# Editing a minibinder against a sigma-70 factor

The target is a bacterial RNA polymerase sigma factor of the sigma-70 family.

Target sequence: MPMSDQELMHEVASGNEAAFGELYDRFGKLVFRVAWQFFPNQSESEDAVQEVFIRLWRTADRFDAERAKLVTWVMLIARRHMIDRLRRKRARPTTQDYVSDPVGDGPSQTEDPTEIRAELRVRMERLSELQKEVVTRTYFQGFTLKETAEQLGAPLGTVKSALSRALAAMREGPKPEM

Starting binder: MSIRFARFLSLLEMLQEVREELEERYGEERGTELYLSFRDYLKDEVPRYIRANPGDPDLEAFRRFFREAYRRFLR

This is the structural model for those sequences.
Amino acid sequence: MPMSDQELMHEVASGNEAAFGELYDRFGKLVFRVAWQFFPNQSESEDAVQEVFIRLWRTADRFDAERAKLVTWVMLIARRHMIDRLRRKRARPTTQDYVSDPVGDGPSQTEDPTEIRAELRVRMERLSELQKEVVTRTYFQGFTLKETAEQLGAPLGTVKSALSRALAAMREGPKPEM
Amino acid sequence: MSIRFARFLSLLEMLQEVREELEERYGEERGTELYLSFRDYLKDEVPRYIRANPGDPDLEAFRRFFREAYRRFLR
């Protein structure tokens, strides 16, 4: 009988090897695809996957099925790990990391990724704190709008509205000040 | 705003719509897997589009391309 997500992660937190094996069987391919988007190299992706599963094991007791689906939790841990790993390869952590990720470097592979990052940073500075949180959680951390609403303690309609206004504000650009 | 950044914002909007549709149609676990596979598919398709349409500022054409790419991906 398959364990529920909460049961599975409780068993993983308890050190159950079979439960950890089941977690890996369910999510190993997903985590590898995430790793490949950051580090398109077989050996490096495999190393990153191993590191993610160690982190999943070490944080398994923090998973709460009432607040997130397991696949979303796995994706959060995986993506955060890849961003942390990328920062360790660079000399400095920056908000520029936001630019590199919803499609990896697809559109930016033929465009100047530094230009996108610089423009994003400027435009996000004008967003409200709620708007920044919603953009960050949905686009860069991978949460759904429903999950984001739960995490922020806000109605779903408020979160949807904040996202819409954030995108509109980022389109308008800086106001001329003369 | 640069056309590159305008395309980036449009891509973000359309990807959010795709994610919501995939989750609704296939459930959260399968929908997330398909969403990430679609992102991998786009890593080849978007640069190909840009190379084939150099200097084209037409954002609506980019949106049409995205919708067609999504349709192809689902087939």

All structures and effects on binding are computed predictions, and none has been measured by experiment.

## 1. F5L/K43R/E60D

With F5L/K43R/E60D, predicted affinity decreases relative to the starting design, which remains the baseline. Binder Phe5, in helix 1, lies against target Ile116, Glu119, Leu120 and Arg123. Binder Lys43 hydrogen-bonds to the backbone of target Gln37, while Glu60 has no stable partner. The smaller leucine may fill the Phe5 site poorly, but the variant cannot be placed reliably on the target.

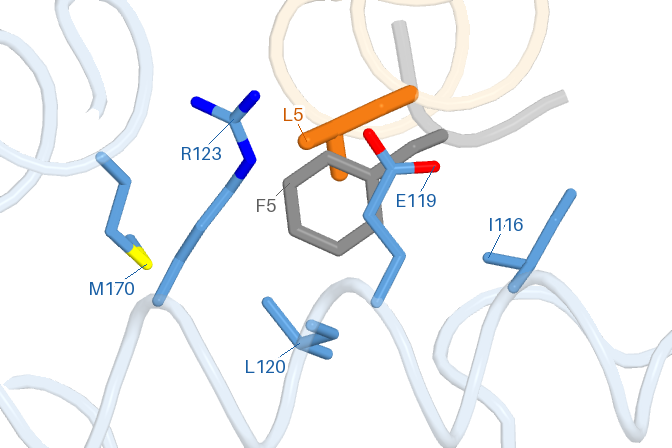
F5L is shown with the old side chain in gray, the new one in orange, and target Ile116, Glu119, Leu120, Arg123 and Met170 in blue. These views use one predicted model apiece and draw its polar contacts as dashes; the description keeps to bonds found in a majority of the models.

## 2. R7D/S10A/D40L

R7D/S10A/D40L gives a predicted loss. In the baseline, Arg7 forms a salt bridge with target Glu111, Ser10 grazes target Arg171, and Asp40 hydrogen-bonds to target Gln37. The new pose is uncertain, but aspartate at position 7 would face a like charge, and a leucine side chain cannot hydrogen-bond.

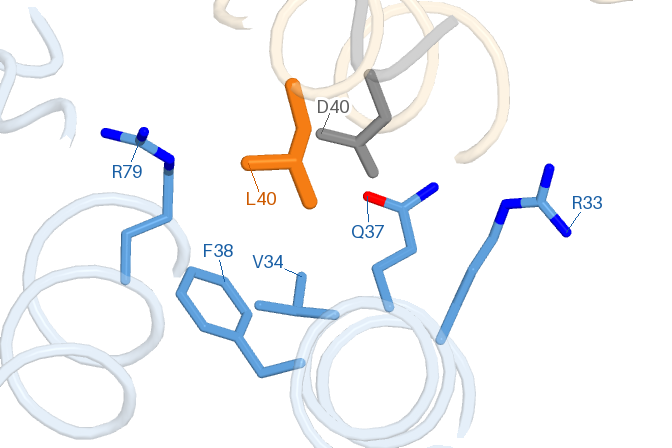
D40L appears beside target Arg33, Val34, Gln37, Phe38 and Arg79.

## 3. R19L/L42F

For R19L/L42F, predicted affinity decreases. Binder Arg19 donates a hydrogen bond to the backbone of target Gly142, whereas binder Leu42 only brushes target Val103. Removing the donor is a plausible cause, although no dependable pose emerges and the bulkier Phe42 may contribute.

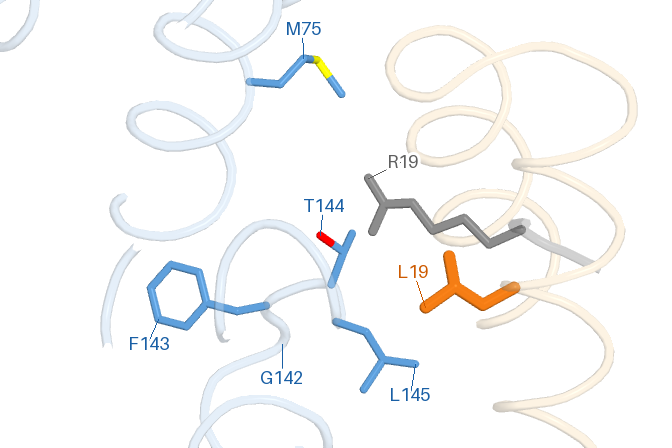
R19L is shown near target Gly142, Phe143, Thr144 and Leu145.

## 4. R4Q/L12Q

The pair R4Q/L12Q brings a predicted loss. Binder Arg4 forms a salt bridge with target Glu115, and binder Leu12 rests against target Pro102 and Tyr139. Glutamine removes the charge at one site and makes the other polar. Either could matter, but the new contacts are unresolved.

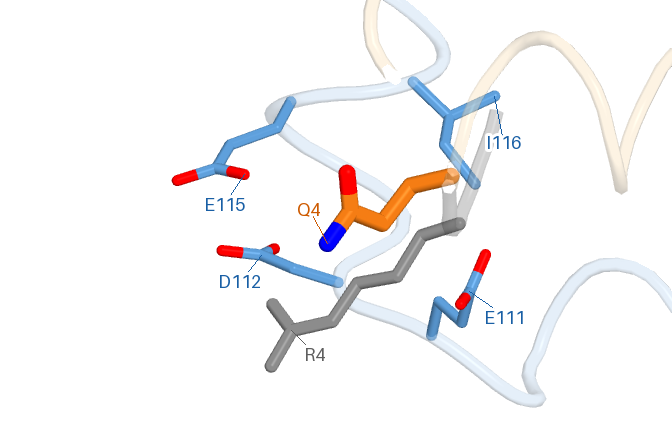
R4Q appears with target Glu111, Asp112, Glu115 and Ile116.

## 5. F5N/E28D/R39W

With F5N/E28D/R39W, predicted affinity decreases sharply, and the complex has no reliable arrangement. Asparagine is a small, polar substitute for the ring that meets target Ile116 and Leu120. Shortening binder Glu28 may break its hydrogen bond to target Thr72, and tryptophan is unlikely to reproduce the bonds from binder Arg39 to the target backbone at Asp101 and Pro102.

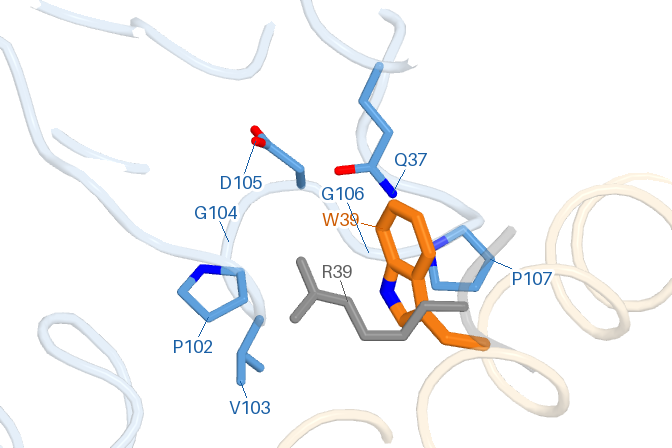
R39W is shown with target Gln37 and the stretch from Pro102 to Pro107.

## 6. L9K/L12V

L9K/L12V produces a large predicted loss. In the baseline, Leu9 sits against target Met170 and Arg171, so lysine would bring positive charge beside a nonpolar side chain and a like charge. Valine at position 12 may also fall short of target Tyr139. Both inferences rest on the old contacts, since the variant's position is uncertain.

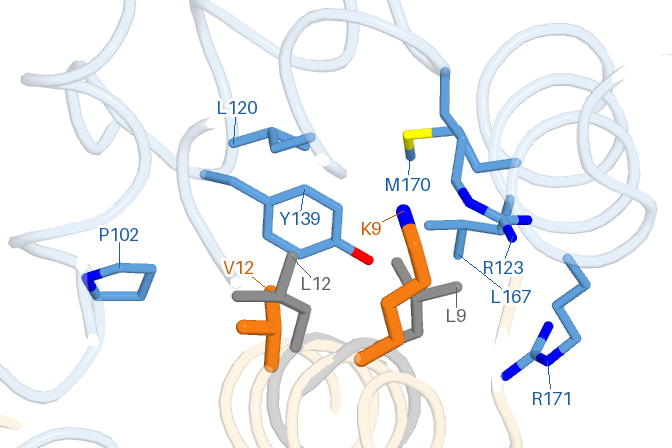
L9K and L12V are overlaid on the baseline pose, near target Pro102, Tyr139, Met170 and Arg171.

## 7. E13Q/L15I/R51V

After E13Q/L15I/R51V, predicted affinity decreases. Binder Glu13 forms a salt bridge with target Arg171, binder Leu15 touches target Pro102, and binder Arg51 makes no lasting contact. Neutralizing Glu13 may be the cost, though the edits cannot be separated and the model offers no trustworthy pose.

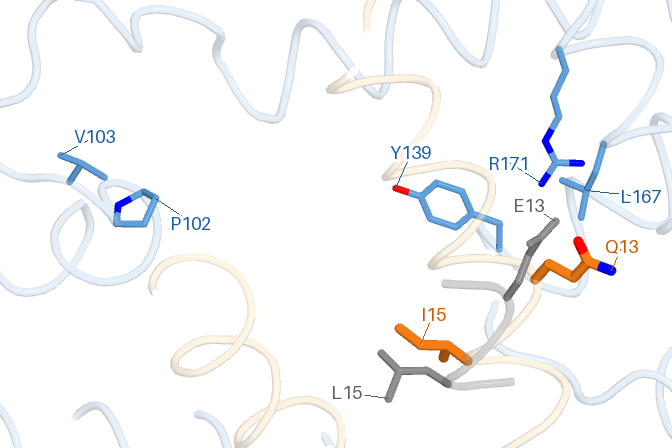
E13Q and L15I appear with target Pro102, Val103, Tyr139, Leu167 and Arg171.

## 8. L36F/R39K

With L36F/R39K, predicted affinity increases greatly, and this variant becomes the baseline. Both edits lie in helix 2. Where Leu36 meets target Leu30, the larger Phe36 reaches target Met75, Leu76, Arg79 and Gly142. Lys39 has no stable contact, giving up the hydrogen bonds of Arg39 but also its closeness to the positive target Arg79.

Broader packing and reduced repulsion may both help, and neither edit can take the credit alone. Elsewhere, binder Gln16 gains contact with target Leu163, while binder Ser37 loses its hydrogen bond to target Arg33.

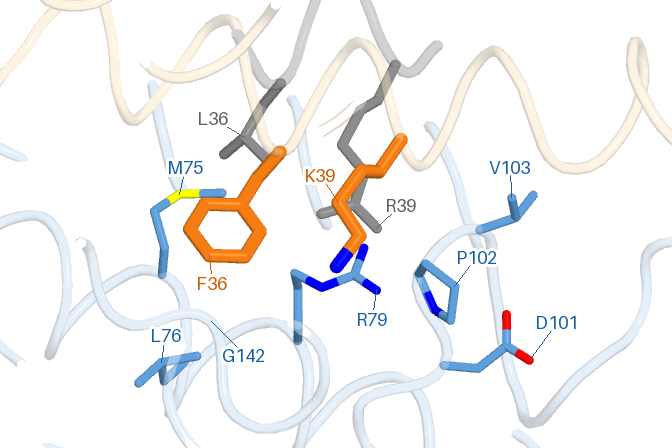
L36F and R39K are shown with target Met75, Leu76, Arg79, Asp101, Pro102 and Gly142.

## 9. L12G/Q16F

L12G/Q16F gives a predicted loss against the new baseline. Gly12 retains only a trace of the leucine's contact with target Tyr139. Phe16 keeps the glutamine's target neighbors, Tyr139, Leu145 and Leu163, and adds Thr138. The binder shifts, bringing its Phe8 and Leu9 against Tyr139. These new contacts apparently fail to compensate, perhaps because glycine both leaves a gap and destabilizes helices.

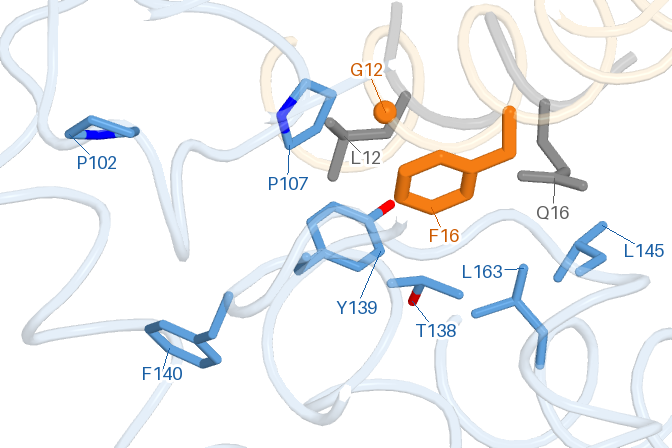
L12G and Q16F appear with target Thr138, Tyr139, Phe140, Leu145 and Leu163.

## 10. E23F/E28P/K43R

E23F/E28P/K43R yields a predicted gain, and all three edits join the baseline. Phe23 lies against target Thr144, which Glu23 only grazes. Pro28 stays against target Lys69 without the former salt bridge, and Arg43, like the lysine it replaces, makes only glancing contacts.

Nearby, binder Gln16 trades target Leu145 and Leu163 for Thr138 and a hydrogen bond to the Phe143 backbone, and binder Arg19 gains a salt bridge with target Glu147. Better seating of helix 1 along this target loop may explain the gain, but no single edit is isolated.

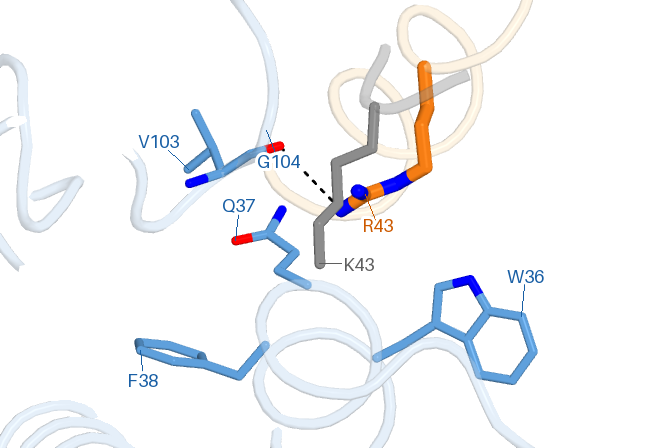
K43R is shown near target Trp36, Gln37, Phe38, Val103 and Gly104.

## 11. F5G/Y35S

For F5G/Y35S, predicted affinity decreases steeply. Gly5 no longer reaches target Leu120 or Arg123 and scarcely meets Ile116 and Glu119. Ser35 loses the tyrosine's faint contact with target Gly142. The binder moves, and its Arg19 loses the salt bridge to target Glu147. Removal of the Phe5 ring is the likelier cause, although Tyr35 could support the binder's own fold.

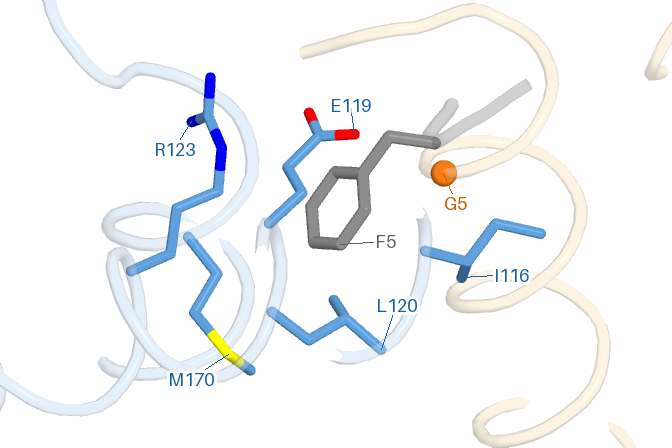
F5G appears with target Ile116, Glu119, Leu120, Arg123 and Met170.

## 12. L12M/E20A/V46T

L12M/E20A/V46T leads to a large predicted loss. Leu12 contacts target Tyr139 and Phe140, whereas Met12 keeps only Tyr139. Ala20 gives up the glutamate's packing against target Thr144 and Leu145 and its hydrogen bond to the Leu145 backbone. Thr46 loses a marginal contact with target Gln109. Binder Gln16 also releases target Thr138 and Phe143, suggesting that helix 1 holds this region less well.

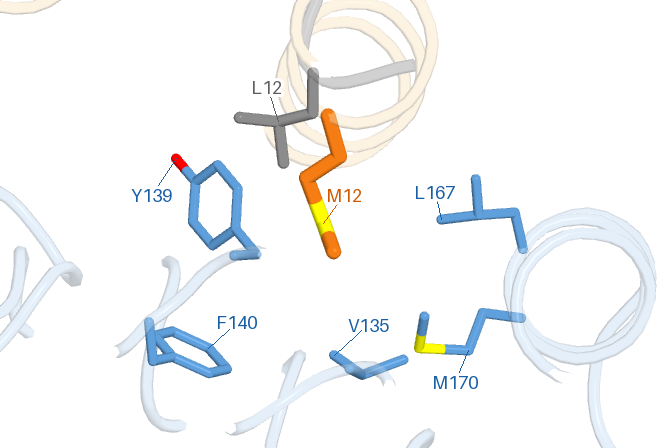
L12M is shown among target Val135, Tyr139, Phe140, Leu167 and Met170.

## 13. L12G/Q16F/E60D

With L12G/Q16F/E60D, predicted affinity decreases greatly, and no reliable complex emerges. Glycine removes the side chain that meets target Tyr139 and Phe140, while phenylalanine lacks the polar amide of binder Gln16, a residue now hydrogen-bonded to the backbone of target Phe143. Binder Glu60 has no persistent target contact, so its edit seems the least likely cause.

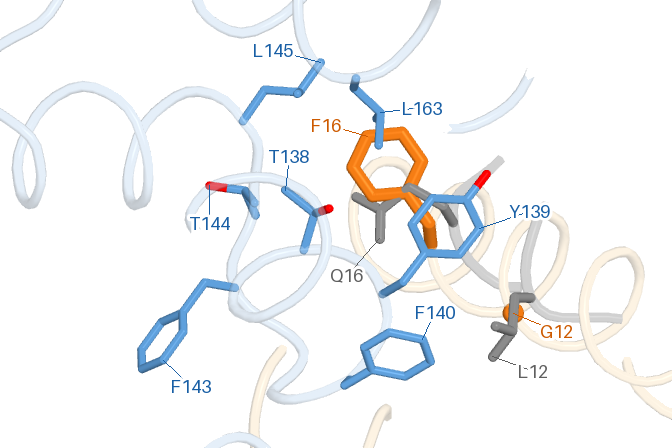
L12G and Q16F appear beside target Thr138, Tyr139, Phe140 and Phe143.

## 14. L15D/G55D

The variant L15D/G55D shows a predicted loss. Neither position holds a stable target contact before or after, so direct contacts do not explain it. Elsewhere, binder Arg7 loses its salt bridge to target Glu111, and binder Gln16 loses target Thr138 and Phe143. Aspartate, a poor helix former, may unsettle helix 1 at position 15.

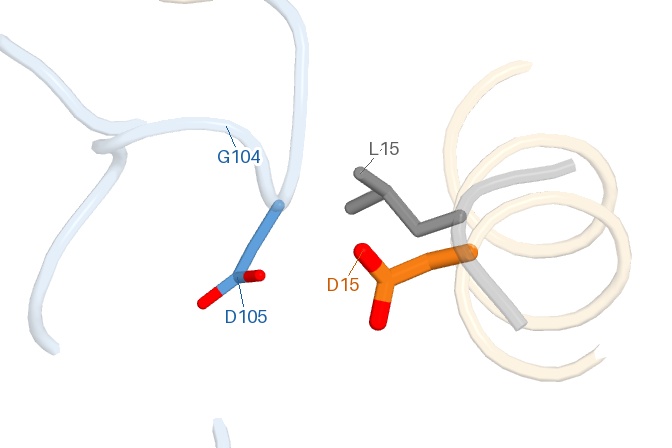
L15D is shown near target Gly104 and Asp105.

## 15. L12G/Q16F

Applied to the current baseline, L12G/Q16F gives a large predicted loss, with the binder's placement unresolved. E60D is therefore unnecessary for the result in variant 13. The pair costs more than in variant 9, perhaps because binder Leu12 now also meets target Phe140 and binder Gln16 has a hydrogen bond to lose.

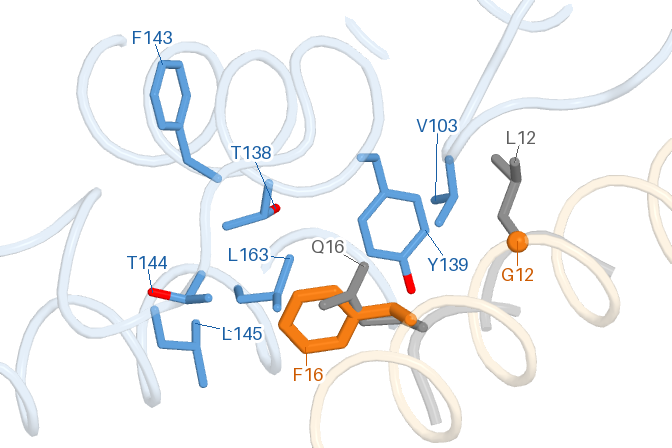
L12G and Q16F are drawn with target Thr138, Tyr139, Phe143 and Leu145.

## 16. F5V/L12G

Under F5V/L12G, predicted affinity decreases sharply. Both edits shrink hydrophobic side chains in helix 1, with Phe5 facing target Ile116 and Leu120, and Leu12 facing target Tyr139 and Phe140. The new pose is too uncertain to interpret, but both sites are probably left underfilled.

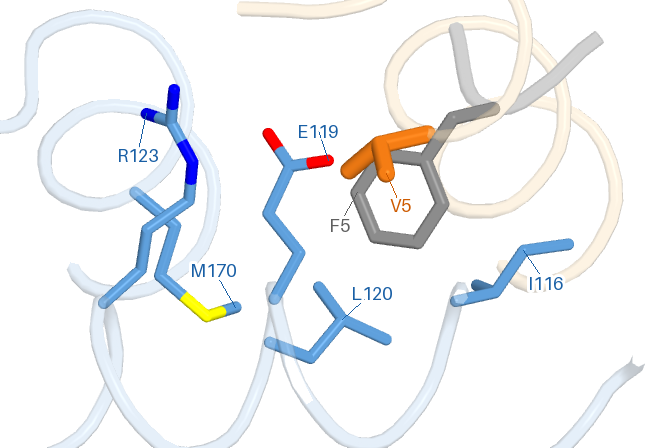
F5V appears among target Ile116, Glu119, Leu120, Arg123 and Met170.

## 17. L12G/E60D

L12G/E60D results in a predicted loss. Gly12 loses target Phe140 and only skims Tyr139, while position 60 still has no stable partner. Binder Phe5 also slips off target Ile116, so reduced packing is a likely cause. Variant 13 differs only by Q16F and has a larger predicted loss, suggesting that Phe16 adds harm, at least alongside Gly12.

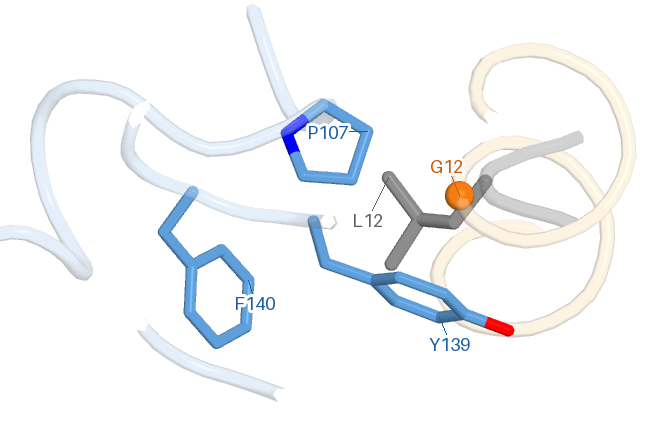
L12G is shown with target Pro107, Tyr139 and Phe140.

## 18. S2Y/R4L/L11V

With S2Y/R4L/L11V, predicted affinity decreases. Leu4 keeps the arginine's contact with target Glu111 but cannot form its salt bridge to Glu115. Tyr2 exchanges a faint contact with target Glu119 for one with Arg123, and Val11 newly meets target Val103. Binder Met1 leaves target Arg123 and Arg171. The lost charge pair and terminal packing may outweigh the added contact.

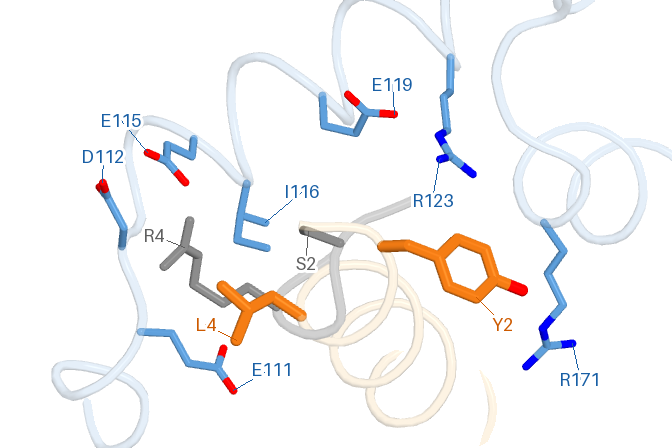
S2Y and R4L appear with target Glu111, Glu115, Glu119, Arg123 and Arg171.

## What the target wants from a binder

The best design is variant 10, which carries E23F/E28P/L36F/R39K/K43R. It shows a large predicted gain over the start, and its interface is modeled with confidence.

Final binder: MSIRFARFLSLLEMLQEVREELFERYGPERGTELYFSFKDYLRDEVPRYIRANPGDPDLEAFRRFFREAYRRFLR

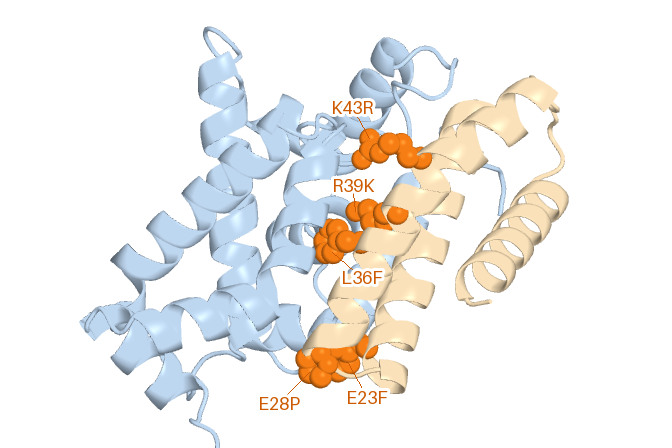
The final complex shows the target in pale blue and the binder in pale orange, with side chains that differ from the start as orange spheres.

The predictions favor a substantial hydrophobic face on binder helix 1. Phe5 and Phe8 cover target Ile116 and Leu120, Leu9 meets target Met170, and Leu12 fits against target Tyr139 and Phe140. Complementary charges border this face, with binder Arg4, Arg7 and Glu13 pairing with target Glu115, Glu111 and Arg171, respectively. Farther along, the binder's polar Gln16, Arg19 and Glu20 hydrogen-bond to the target backbone between Gly142 and Leu145, and its aromatic Phe23 rests on target Thr144.

On helix 2, the favored combination includes an aromatic residue at position 36, which finally lies against target Val34, Gln37 and Met75, and lysine at position 39. Binder Glu29 and Asp40 supply negative partners for target Arg26 and Arg33.

Because every variant combines edits, preferences at single positions remain inferences. Taken together, the predictions argue against shrinking binder Phe5 or Leu12, putting charge in place of Leu9 or Leu15, removing the helix 1 salt bridges, or replacing the polar residues that hold the target's backbone with nonpolar ones.